The target is a bacterial carrier domain-containing protein. Its site spans helices and loops, with acidic side chains on either side of a hydrophobic patch, and the binder is an antibody Fv.

Target sequence: MSTNDIREAILRALRRIAPEADPASIDPARPLREQVDLDSVDFLNFLIGVHQELGVEVPEEDYPQVATLAGCVAYVEARMPAAG

Starting design: VH: QVQLVQSGAEVKKPGASVKVSCKAFGYTFDFYLIHWVRQAPGQGLEWVGWIFFNAGITRYAQKFQGRVTMTRDTSISTAYMELSRLRSDDTAVYYCARFVSLGRIYSMSWGQGTMVTVSS VL: DIQMTQSPSSVSASVGDRVTIACQASQYVYKDLNWYQQRPGKAPQLLIYKASRLQSGVPSRFSGSGSGTDFTLTINSLQPEDFATYYCQQYLDLPYTFGGGTKLEIK

Binder residues carry H: or L: for the heavy or light chain, target residues have no prefix, and numbering is sequential along each chain. Every structure and outcome here is computed rather than measured, with each effect judged by comparing predicted interfaces. Each candidate is made from the incumbent, the best design so far.

The first candidate carries L:D32R in CDR-L1. The original aspartate forms a salt bridge with R33, hydrogen-bonds to S40 and lies near the like-charged D39. Predicted affinity decreases sharply. The variant cannot be placed reliably on the target, so its contacts are unknown, but the links to R33 and S40 probably outweigh any repulsion from D39.

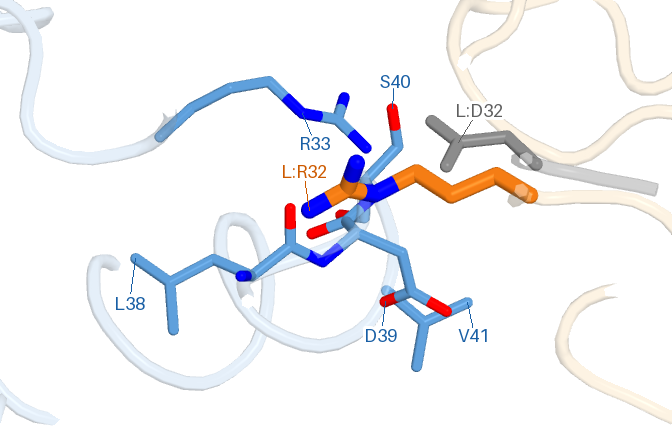
L:D32R overlaid on the starting pose near R33, D39 and S40, with the old side chain gray, the new one orange and target residues blue. These views use one predicted model apiece and draw its polar contacts as dashes; the text goes by what most predictions agree on, which may be fewer bonds.

H:Y106R replaces a CDR-H3 tyrosine that hydrogen-bonds to D39 and rests against V41. Predicted affinity is essentially unchanged, and the starting design stays. The arginine keeps the V41 contact and pairs with D39 and D42. Elsewhere L:K31 gains a salt bridge to D37 while H:R104 loses its contacts with D37 and I17, so gains and losses may cancel.

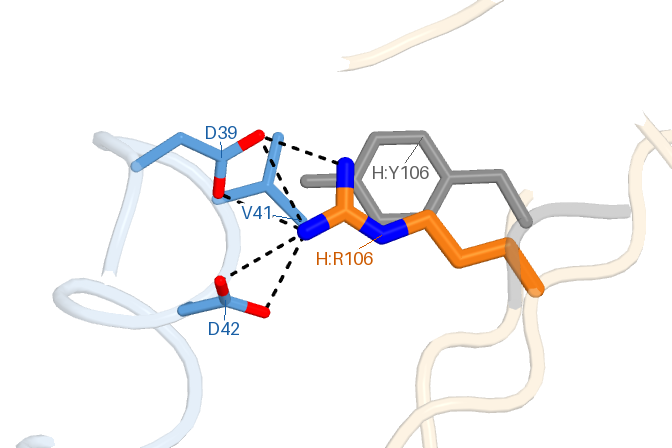
H:Y106R beside D39, V41 and D42.

In CDR-H2, H:N54D alters an asparagine that hydrogen-bonds to Q52. Predicted affinity holds level, and the change is not kept. The aspartate only grazes Q52, suggesting that this hydrogen bond contributes little.

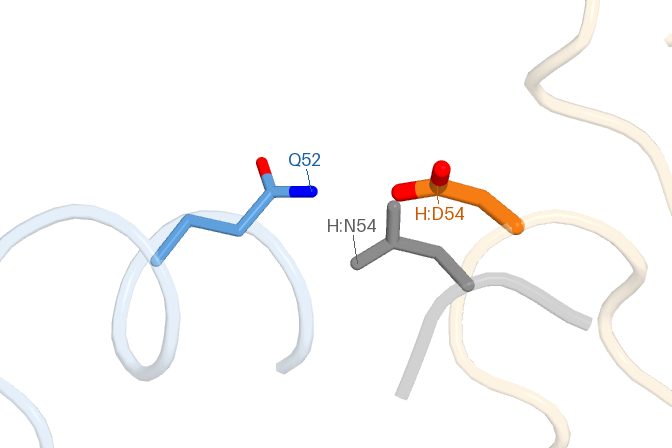
H:N54D beside Q52.

The next candidate combines H:Y106R with L:Y30D, replacing the tyrosine at D39 and V41 and another that leans on R33. Predicted affinity increases, making this the incumbent. H:R106 again bridges to D39 and D42, while L:D30 hardly reaches R33. CDR-H3 also engages more broadly: H:S101 hydrogen-bonds to D42, H:L102 meets R16, and H:G103 bonds backbone to backbone with R16. Since H:Y106R alone is neutral, the gain appears to need L:Y30D, either by itself or through the pairing.

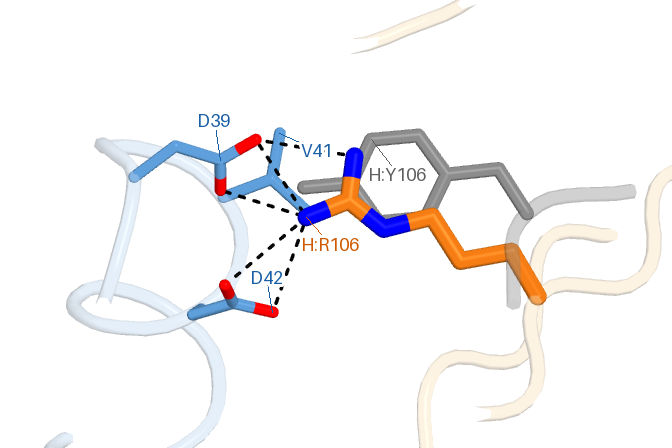
H:Y106R in the paired change, with D39, V41 and D42.

H:R104G removes a CDR-H3 side chain that forms salt bridges with E20 and D42, touches A18 and hydrogen-bonds to the backbone of D37. The residue's own backbone bonds to that of I17. The result is a decrease in predicted affinity. Glycine merely brushes I17 and P19, presumably leaving this acidic region short of a positive partner.

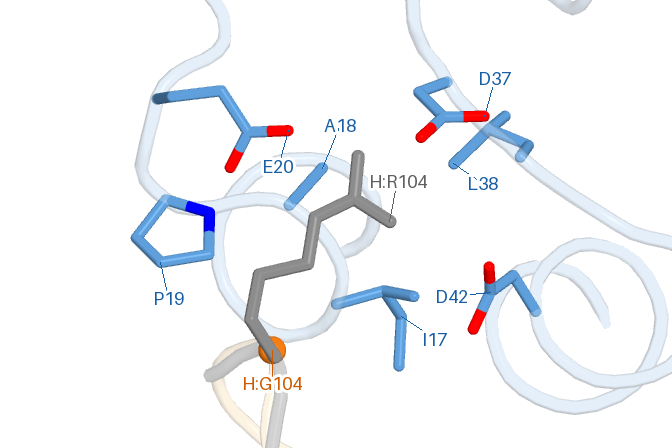
H:R104G among I17, A18, E20, D37 and D42.

H:R104K puts a different positive residue at the same contacts with E20, D42 and the D37 backbone. Predicted affinity decreases steeply. The lysine scarcely reaches E20, and H:R106 loses its contact with V41. Charge alone seems insufficient: the flat guanidinium group of arginine can span several acceptors in a way that the compact amine of lysine cannot.

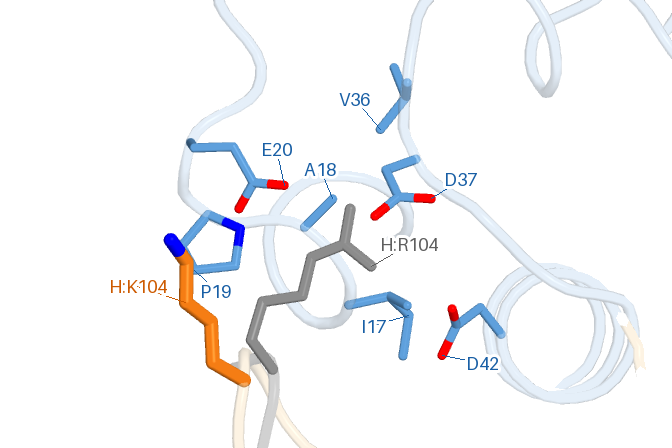
H:R104K among I17, E20, D37 and D42.

H:S101T and H:L102W come together in CDR-H3, where the serine bonds to D42 and the leucine lies against R16. A large decrease in predicted affinity follows. The threonine bonds to N45 instead, the tryptophan finds no stable contact, and H:R104 loses its backbone bond to I17. Extra bulk may distort the loop, though this candidate cannot apportion the effect.

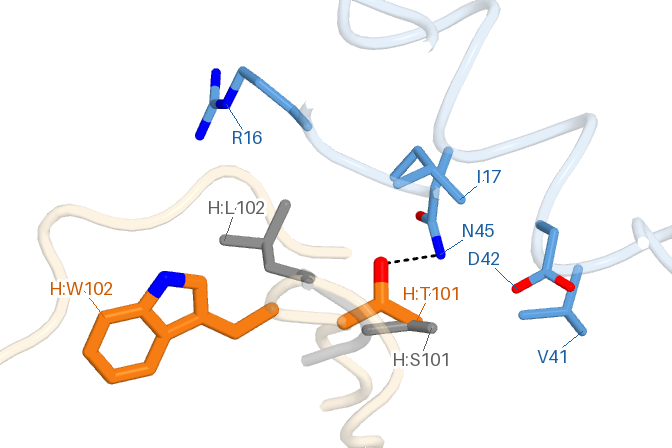
H:S101T and H:L102W with R16, I17, D42 and N45.

H:F52Y adds a hydroxyl to a CDR-H2 ring that sits against I48. Predicted affinity increases, and the change joins the incumbent. The ring stays on I48, which H:L33 now also touches, while H:S101 loses its bond to D42. Tyrosine plausibly suits the border between hydrophobic I48 and polar H51 and Q52.

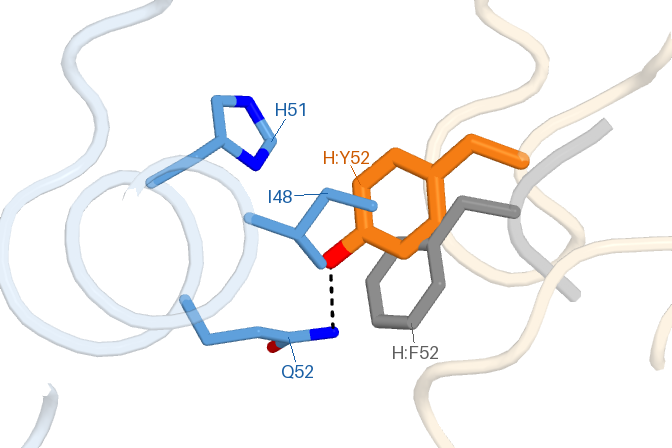
H:F52Y beside I48, H51 and Q52.

Next, H:D30T is paired with H:R59K. The CDR-H1 aspartate has no lasting target contact, whereas the CDR-H2 arginine forms salt bridges with E57 and E60. Here predicted affinity decreases. The threonine likewise makes no lasting contact, and the lysine holds only E60. Losing E57 may contribute, but neither change is tested alone.

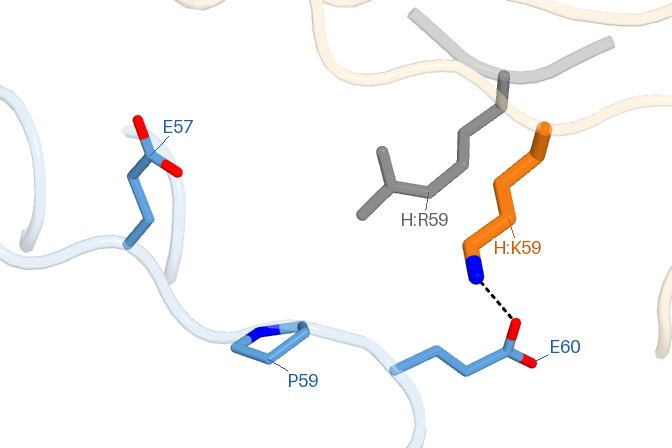
H:R59K, from the pair with H:D30T, near E57, P59 and E60.

Another candidate joins H:R59K to H:L102E, changing the arginine at E57 and E60 and the leucine on R16. Predicted affinity stays about the same, so the incumbent stands. The lysine barely reaches E60, and the glutamate lies against R16 without a salt bridge. Either a negative charge near R16 offsets the lost bridges, or those bridges matter less than they appear to.

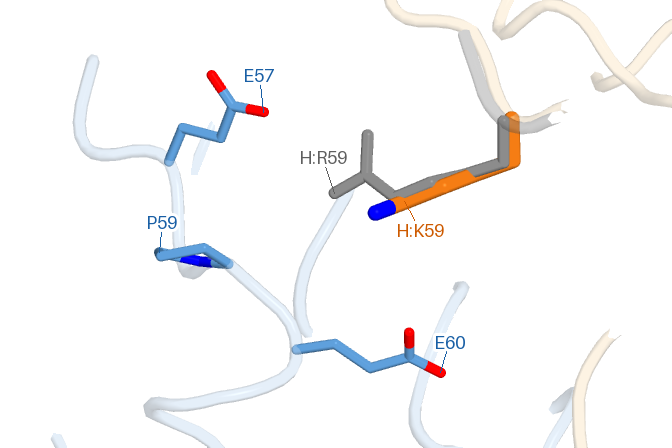
H:R59K, from the pair with H:L102E, near E57, P59 and E60.

H:S101T now appears alone, at a serine that only skims I17, D42 and N45 in this incumbent. Predicted affinity decreases. The threonine hydrogen-bonds to N45 and H:L33 gains contact with L44, but H:R59 loses E57. The branched side chain may shift how the binder sits, at a cost the new bond does not repay.

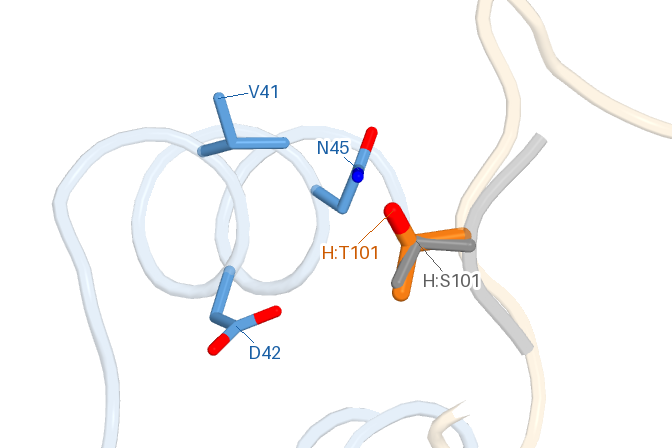
H:S101T with V41, D42 and N45.

H:N54Y places a ring where the asparagine by now has no persistent target contact. Predicted affinity decreases greatly. The tyrosine rests on H51 and H:Y52 hydrogen-bonds to that histidine, while the bridge from H:R59 to E57 disappears. Fitting the ring may displace CDR-H2, although the contacts do not explain the size of the loss.

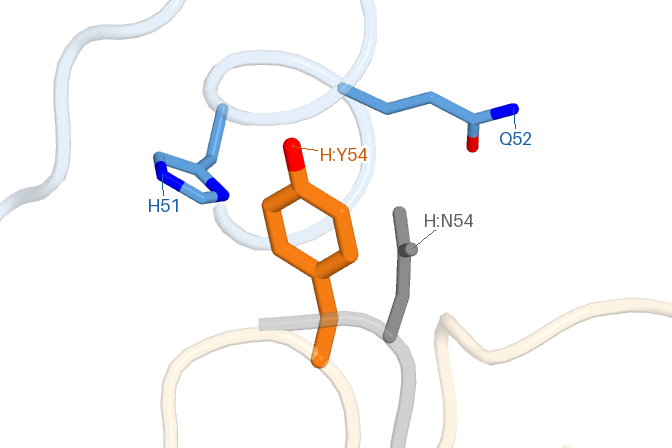
H:N54Y beside H51 and Q52.

In CDR-L3, L:L92K replaces a leucine in glancing contact with S40. Predicted affinity increases, and this candidate becomes the incumbent. The lysine touches S40 just as lightly, and the only new contact is L:D32 settling against S40. Added positive charge may suit the acidic target, but no direct interaction of the lysine accounts for the gain.

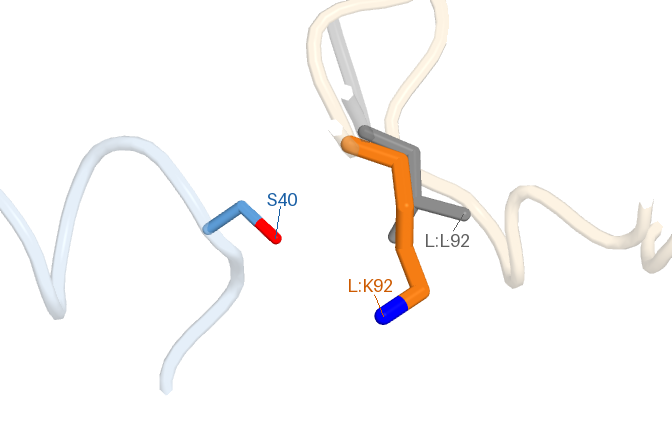
L:L92K beside S40.

H:R59K and H:R104G together replace the arginine at E57 and E60 and the one at E20 and D42. Predicted affinity shows a large decrease. The lysine retains only E60, the glycine makes faint contacts, and H:R106 leaves V41. New salt bridges from L:D32 to R33 and L:K50 to D42 apparently cannot compensate.

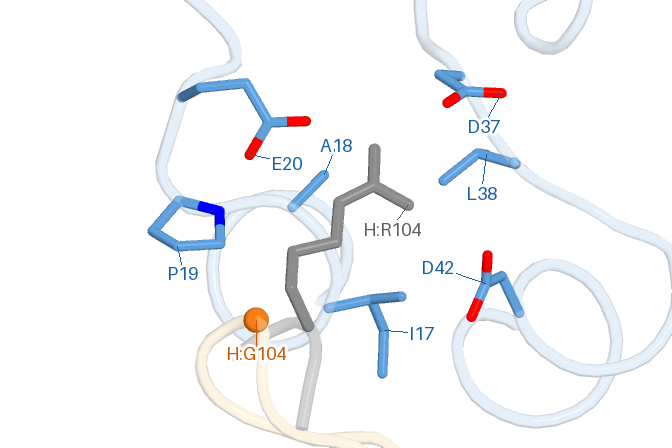
H:R104G, from the pair with H:R59K, among I17, E20, D37 and D42.

H:R104G is then made alone in this incumbent, where the arginine still engages I17, A18, E20, D37 and D42. Predicted affinity decreases sharply. Glycine preserves only the backbone bond to I17, which points to the side chain as the important part. A large loss therefore does not require H:R59K.

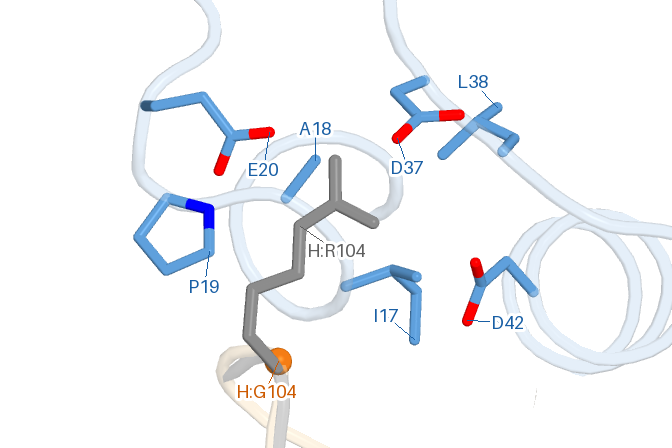
H:R104G with I17, A18, E20, D37 and D42.

H:I57Y enlarges a CDR-H2 residue that lies against H51 and E57. Predicted affinity decreases. The tyrosine keeps E57 but loses H51, and H:R59 no longer bridges to E57, perhaps because the ring crowds that glutamate.

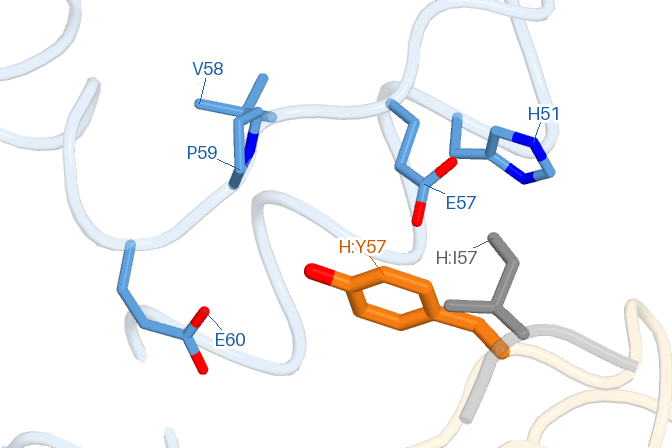
H:I57Y near H51, E57 and E60.

The best design overall carries H:F52Y, H:Y106R, L:Y30D and L:L92K. Its predicted affinity is far above that of the start, and its interface is modelled with moderate confidence.

Final design: VH: QVQLVQSGAEVKKPGASVKVSCKAFGYTFDFYLIHWVRQAPGQGLEWVGWIYFNAGITRYAQKFQGRVTMTRDTSISTAYMELSRLRSDDTAVYYCARFVSLGRIRSMSWGQGTMVTVSS VL: DIQMTQSPSSVSASVGDRVTIACQASQYVDKDLNWYQQRPGKAPQLLIYKASRLQSGVPSRFSGSGSGTDFTLTINSLQPEDFATYYCQQYKDLPYTFGGGTKLEIK

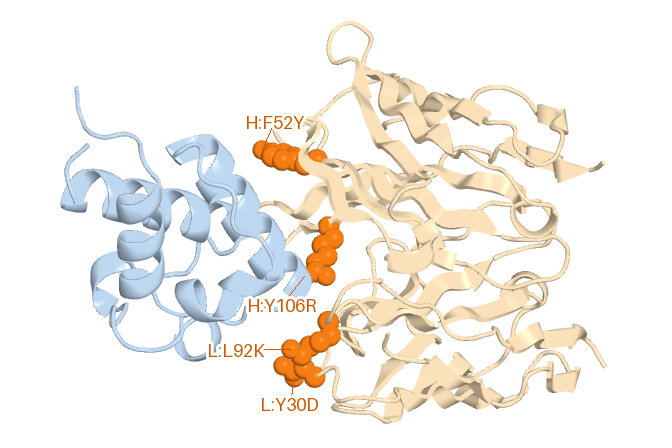
The final complex, with the target pale blue, the binder pale orange and side chains that differ from the start as orange spheres.

The predictions favor a binder that meets the target's acidic residues with arginine. The clearest case is H:R104, facing E20, D42 and the D37 backbone, where neither lysine nor glycine serves. H:R106 reaches D39 and D42 and is favored in company with L:D30. H:R59 spans E57 and E60, though the evidence that it must be arginine is mixed. On the light chain, the modelled interface uses L:D32 at S40, L:K50 at D37 and L:Y91 at D39, with lysine preferred to leucine at L:92.

Over the hydrophobic patch, the predicted contacts are aromatic or aliphatic: H:F99 on V41, H:W50 on L44, and H:L33 and H:Y52 on I48. Of these only H:52 is varied, and its favored tyrosine also hydrogen-bonds to Q52 in the final model. The predictions argue against arginine at L:32, threonine at H:101 and tyrosine at H:54 or H:57, even where the larger side chain makes a new contact.